Interviewer: The target is a Bacillus transcription regulator, an AsnC/Lrp ligand binding domain-containing protein.

Target sequence: MKNTVIQTKSAHMIGTENSVKETTTNSLQAILEIKVKEGQYQEFMGCILLETNIEFCYRVTGKTDFIAKIIIADLKELEEFVDNYSSVAQIVSNLIIFKTNTNFDLAEN

Starting nanobody: QLQLVESGGGLVQAGGSMRLSCAASGTISVSYWGWHRQAPGKQRELVARISDLGTDYDDSVKGRFTISRDNTKNTVYLQMNSLKVEDTAVYYCAAVVALDPDGTIWKEYWGQGTQVTVSS

Predicted structure:
Amino acid sequence: MKNTVIQTKSAHMIGTENSVKETTTNSLQAILEIKVKEGQYQEFMGCILLETNIEFCYRVTGKTDFIAKIIIADLKELEEFVDNYSSVAQIVSNLIIFKTNTNFDLAEN
Amino acid sequence: QLQLVESGGGLVQAGGSMRLSCAASGTISVSYWGWHRQAPGKQRELVARISDLGTDYDDSVKGRFTISRDNTKNTVYLQMNSLKVEDTAVYYCAAVVALDPDGTIWKEYWGQGTQVTVSS
């Protein structure tokens, strides 16, 4: 189970069991810092929960409203994603260069 | 609780048209609808969405597909025109619902899918 969203006070957002295609040599991953514009929270929620390329989306405390991870084919697709949300959110995208920790899995045994 | 019942799929010749329907059963009104599709060997993708603020479409279907809804029937539609072989896929409707008035609890519902096959 790789796309479980755990919220302390928020909705069960992207706790779907739908698989998100893992990174291939032709795909990019990005961390999104999402600040929802005033009055647009429900529209943002309705839209983001329909996306199929969001691996997780957490409601967080602090300066941003959500932290999400997206898997996309290229930078053009990432730009289009951000542009599509521009009326409801300010999104800062951070491309993932590499993962520094390779093993957080719990031993089965 | 909400169940989504899809209808309207099938076989159609390239250049043809088809209309998909998806009705939500239950007492919960749906404000956020999506149509998704999954072709063989590809990941599921969002094709179109509709909300109170408008519609949005994947670039590959713009100008050919139209999403619409009837709130009195709790139903969403996808009108597909000028169909191409590349549109062949299983089509799924999705509904996103806030379960509380403050919008803090959200749930996704999915239909079982309907096959659309476009032959040349």

Designer: All structures and outcomes here are computed predictions, untested by experiment.

Interviewer: Numbering each chain sequentially, the first trial is Val96Phe in the binder's CDR3, where valine rests against target Leu49 and Leu50. Would dropping it mean missing a better binder?

Designer: No, predicted binding falls sharply. No reliable pose emerges, perhaps because the ring is too bulky for the space beside those leucines.

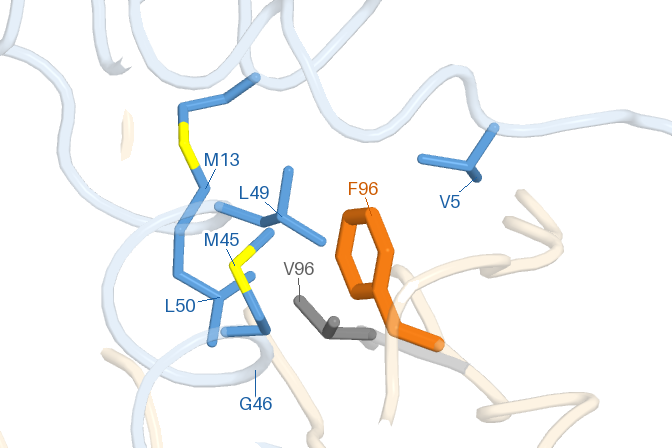
Val96Phe near target Leu49 and Leu50, with the old side chain gray, the new one orange and target residues blue. The close-ups each come from a single predicted structure, whose polar contacts are dashed; the text goes by what most predictions agree on, which may be fewer bonds.

Interviewer: Binder Glu108 also touches target Leu49. Is Glu108Asp affinity-enhancing, affinity-reducing or neutral?

Designer: Neutral in the prediction, so glutamate stays. The pose shifts and the shorter aspartate makes no lasting contact, suggesting that the original one contributes little.

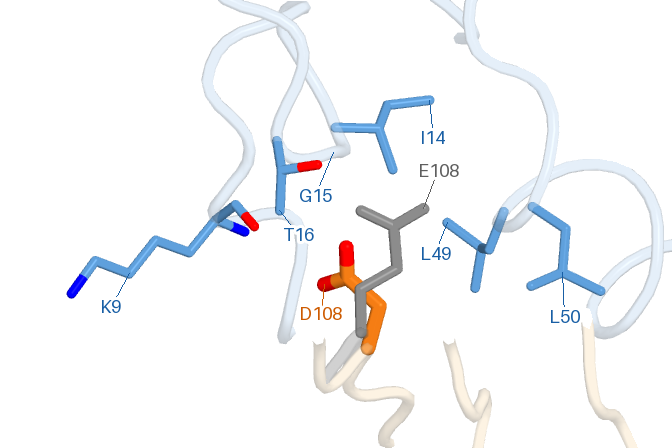
Glu108Asp near target Lys9, Leu49 and Leu50.

Interviewer: I only have budget for improvements. Does Ser51Asn with Leu53Tyr and Ile105Phe qualify? In CDR2, Ser51 hydrogen-bonds to target Glu43 and Leu53 leans on it, while CDR3's Ile105 has no regular partner.

Designer: It doesn't; predicted binding is far weaker, with no dependable pose. Larger side chains may crowd target Glu43, but no single change can be blamed.

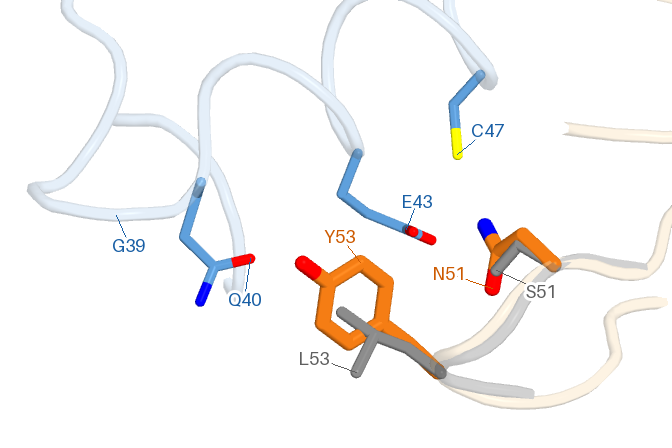
Leu53Tyr and Ser51Asn, overlaid on the earlier pose, near target Gln40 and Glu43.

Interviewer: Would I lose anything by skipping Tyr32Phe with Ala94Ile and Pro101Gly? CDR1's Tyr32 hydrogen-bonds to the target's Gln42 backbone and lies against its Glu43 and Gly46. Binder Ala94 and Pro101 graze target Leu50 and Gln42, respectively.

Designer: No, modelled binding drops steeply, leaving no trustworthy pose. The lost hydroxyl, added bulk or a looser loop could each contribute.

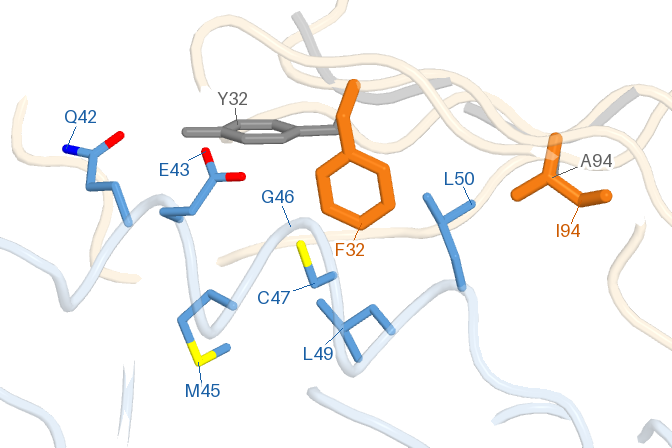
Tyr32Phe and Ala94Ile, overlaid on the earlier pose, near target Gln42, Glu43 and Leu50.

Interviewer: How would you classify Tyr32His, replacing that same tyrosine alone?

Designer: Strongly affinity-enhancing in the prediction, and it becomes the working design. In a shifted pose, histidine trades the bond to target Gln42 for one to Glu43, and nestles against Glu43, Gly46 and Cys47. A smaller ring that can donate a hydrogen bond probably suits this helix and its acidic side chain.

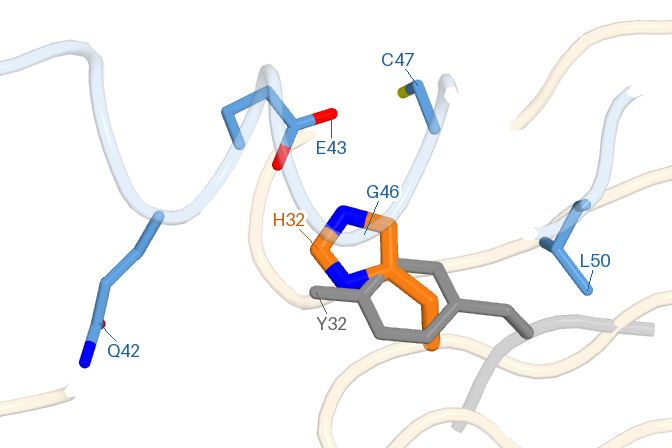
Tyr32His near target Gln42, Glu43, Gly46 and Cys47.

Interviewer: Does Arg49His earn a place in the budget? This CDR2 arginine forms a salt bridge with target Glu51, hydrogen-bonds to Tyr85, and lies along Cys47 and Leu50.

Designer: No, predicted binding goes down. The binder moves, and histidine keeps only the contact with target Leu50. It is probably too short, and too seldom charged, to replace arginine.

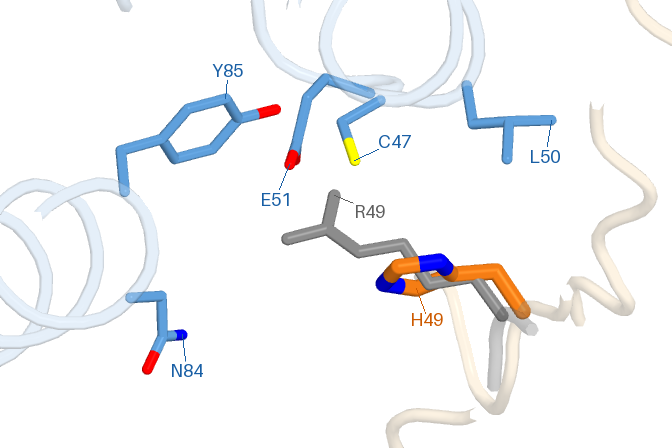
Arg49His near target Leu50, Glu51 and Tyr85.

Interviewer: I'm tempted to drop Trp106Pro, where the CDR3 tryptophan covers target Gln42, Met45 and Leu49. Would I miss an improvement?

Designer: No, it is predicted to bind about the same, so tryptophan stays. Proline still meets target Met45 and Leu49. As the pose shifts, binder His32 and Arg49 gain hydrogen bonds to the backbones of target Glu43 and Cys47, which may offset the smaller surface.

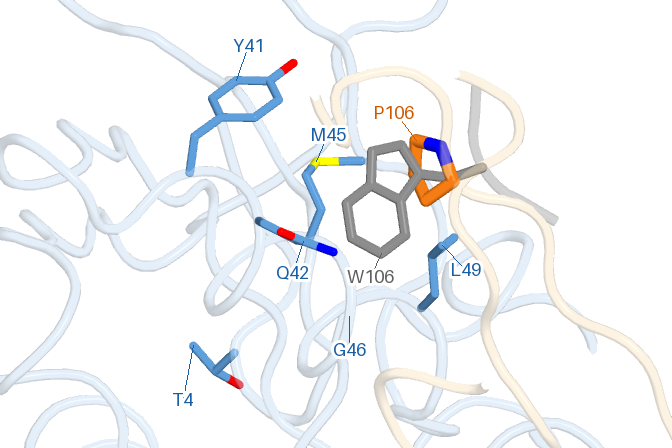
Trp106Pro near target Gln42, Met45 and Leu49.

Interviewer: Binder Leu53 sits against target Glu43. Which class does Leu53His fall into?

Designer: Affinity-enhancing, as modelled, and it joins the working design. The pose adjusts, and histidine keeps that contact while adding a hydrogen bond to the glutamate. A polar side chain is plausibly a better neighbour for a carboxylate than a greasy one.

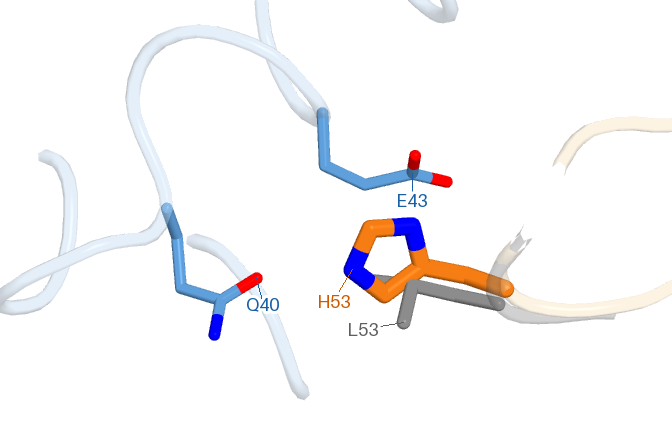
Leu53His near target Gln40 and Glu43.

Interviewer: His53Gly removes that ring and its bond to target Glu43. Does it qualify for funding?

Designer: It doesn't; predicted binding is flat, and histidine stays. Glycine hardly reaches target Glu43, while binder His32 gains a bond to that residue's backbone. Either this compensates, or the earlier gain owes more to removing leucine than to adding histidine.

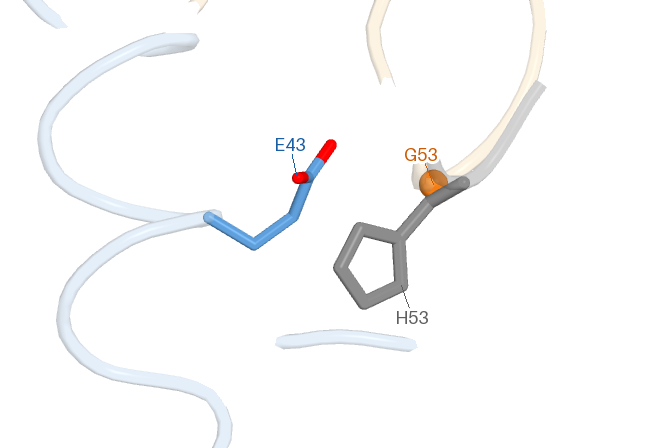
His53Gly near target Glu43.

Interviewer: Can I leave out Arg49Tyr? It replaces the arginine that engages target Cys47, Leu50, Glu51 and Tyr85.

Designer: Yes, computed binding declines. In an altered pose, tyrosine retains target Cys47 and Leu50 but loses the salt bridge and hydrogen bond. As with histidine, packing alone seems insufficient here.

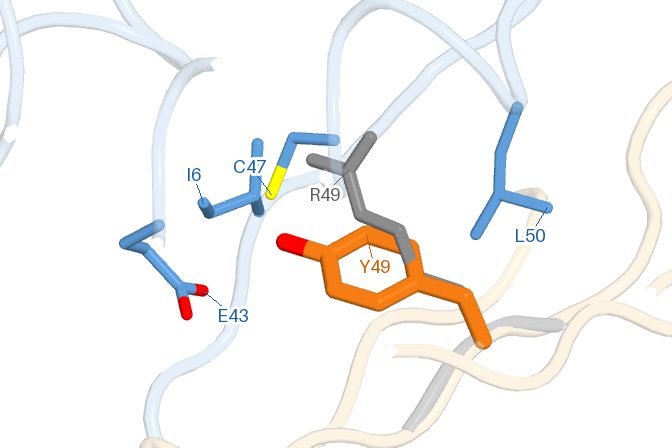
Arg49Tyr near target Cys47 and Leu50, with the old binder overlaid on the new pose.

Interviewer: Classify His32Gln with His53Tyr and Ala94Trp. Both binder histidines hydrogen-bond to target Glu43, and the alanine just brushes target Leu50.

Designer: Severely affinity-reducing, by prediction. With no credible pose, contacts can't explain it, though disturbing both histidines and inserting a bulky tryptophan could each be costly.

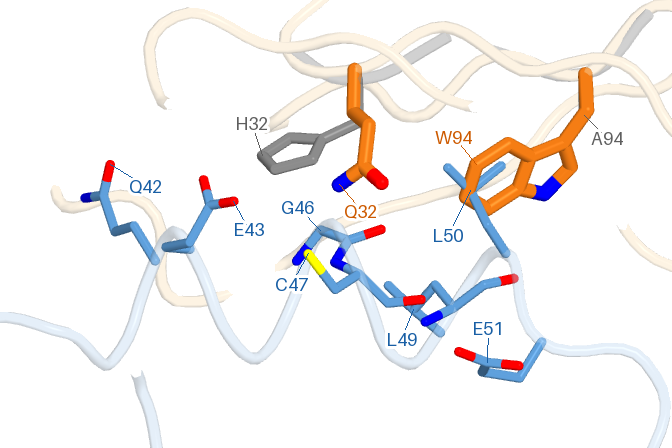
His32Gln and Ala94Trp, overlaid on the earlier pose, near target Glu43, Gly46 and Leu50.

Interviewer: Is His32Gln alone worth paying for? Besides bonding to target Glu43, that histidine touches Gly46 and Cys47.

Designer: No, expected binding is far weaker. Glutamine contacts target Gly46, Cys47 and Leu50, and binder Val96 also reaches Gly46, but position 32 loses its hold on Glu43. Polarity alone apparently isn't enough; histidine's ring may position the donor.

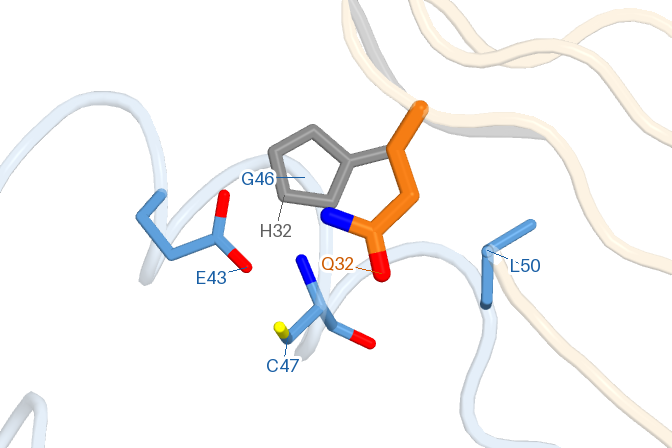
His32Gln near target Glu43, Gly46 and Cys47, with the old binder overlaid on the new pose.

Interviewer: Would dropping Asp56Tyr with Lys107Ser and Glu108Leu cost me a better binder? CDR2's Asp56 hydrogen-bonds to target Asn84. In CDR3, Lys107 has no stable contact and Glu108 now only skims target Leu49 and Leu50.

Designer: Yes, keep it; predicted binding improves, and all three enter the working design. Tyrosine rests on target Asn84, serine stays free, and leucine grazes target Ser10, Leu49 and Leu50. The pose shifts, and binder Arg49 loses its bond to target Tyr85. Aromatic packing or fewer charges near the interface may help, but the credit can't be divided.

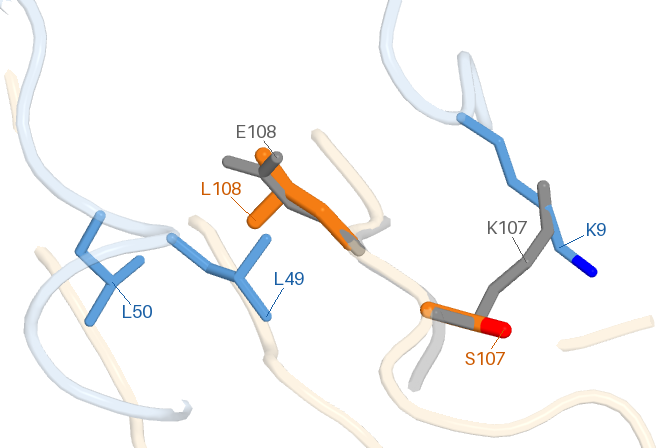
Glu108Leu and Lys107Ser near target Lys9, Leu49 and Leu50, with the old binder overlaid on the new pose.

Interviewer: How does Tyr56His classify, replacing the ring that now lies on target Asn84?

Designer: Neutral for predicted affinity, so tyrosine remains. Histidine preserves the contact and adds a hydrogen bond to the asparagine. That bond may merely replace one with water.

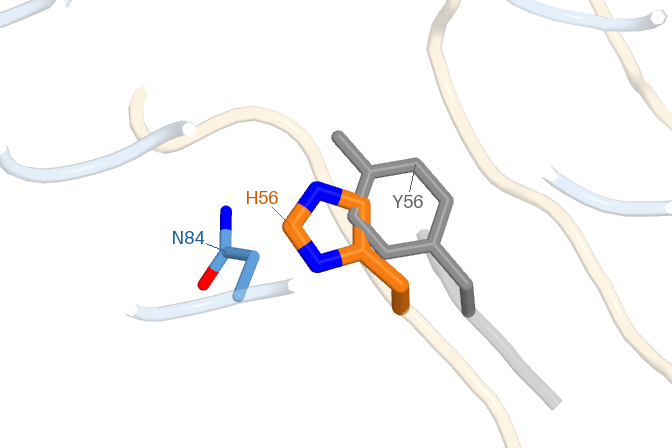
Tyr56His near target Asn84.

Interviewer: Does Gly54Ser with Ser107Ala and Leu108Ala make the budget? Binder Gly54 and Ser107 lack steady partners, and Leu108 lightly touches target Ser10, Leu49 and Leu50.

Designer: No, modelled binding is level, and none carries forward. The new serine hydrogen-bonds to target Glu43, binder Ala107 brushes target Ile6, and binder Ala108 loses contact. These effects may be small or may cancel.

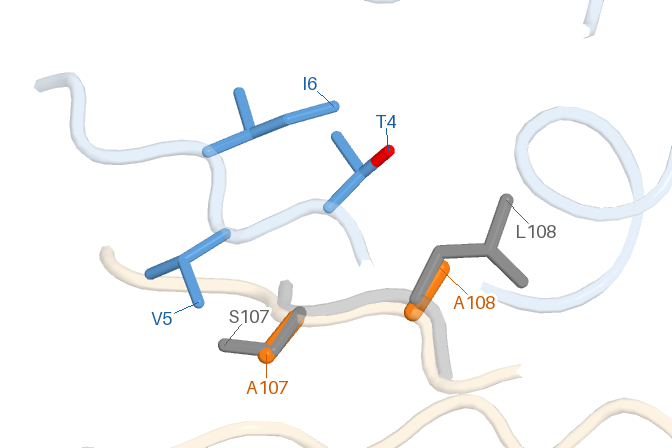
Leu108Ala and Ser107Ala near target Thr4, Val5 and Ile6, with the old binder overlaid on the new pose.

Interviewer: Would I miss a gain by cutting Ser107Thr, where the serine has no consistent target contact?

Designer: No, predicted binding is about the same, so serine stays. The pose moves, but threonine finds no partner either, suggesting a tolerant position.

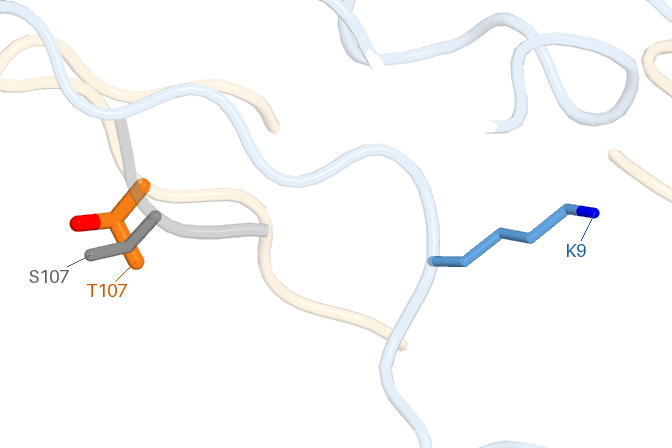
Ser107Thr near target Lys9.

Interviewer: Classify His32Leu with Arg49Trp and Trp106Leu. On the target, the histidine bonds to Glu43, the arginine pairs with Glu51, and the tryptophan covers Tyr41, Gln42, Met45 and Leu49.

Designer: Strongly affinity-reducing in the prediction. Much of the packing persists, but these positions lose target Glu43, Glu51 and Tyr41. Binder Arg44 also loses its backbone bond to target Thr52, and binder Val96 leaves target Leu49. Missing polar anchors are a likely cause, though this trial isolates none.

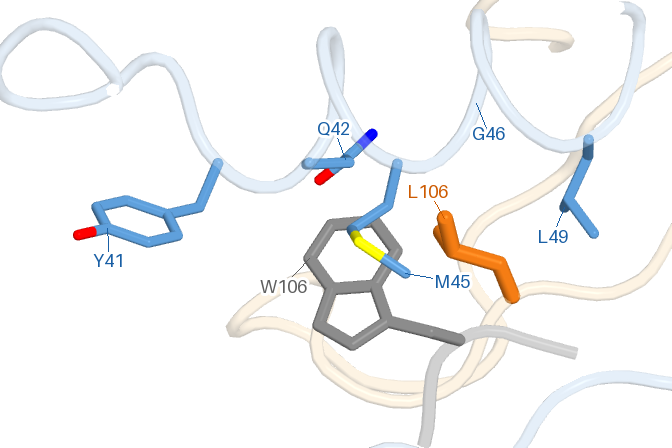
Trp106Leu near target Tyr41, Gln42, Met45 and Leu49.

Interviewer: Which design is best overall?

Designer: The one carrying Tyr32His, Leu53His, Asp56Tyr, Lys107Ser and Glu108Leu. It has a confidently modelled interface and is predicted to bind far better than the start.

Its sequence: QLQLVESGGGLVQAGGSMRLSCAASGTISVSHWGWHRQAPGKQRELVARISDHGTYYDDSVKGRFTISRDNTKNTVYLQMNSLKVEDTAVYYCAAVVALDPDGTIWSLYWGQGTQVTVSS

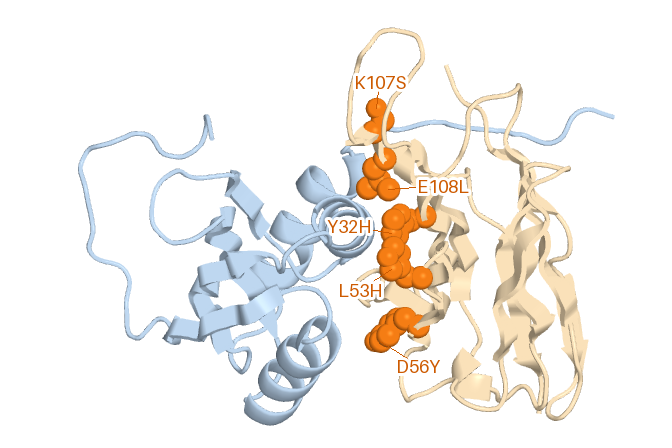
The whole final complex, with the target pale blue, the binder pale orange and side chains that differ from the start as orange spheres.

Interviewer: What does this target want from a binder?

Designer: The predictions favor well-placed polar partners for target Glu43 and Glu51. Binder His32 is the clearest preference, joined at Glu43 by Ser51 and His53, although glycine also serves at 53. Binder Arg49 supplies the reach and positive charge for target Glu51.

Around target Leu49 and Leu50, they favor compact packing from binder Val96, while framework His36 bonds to the Leu50 backbone. At binder position 106, either tryptophan or proline covers target Met45 and Leu49. At 56, tyrosine or histidine suits target Asn84, and binder positions 107 and 108 appear permissive.

They argue against phenylalanine at 96, glutamine at 32, leucine at 53, and rings in place of Arg49. An extra hydrogen bond alone does not guarantee better predicted binding.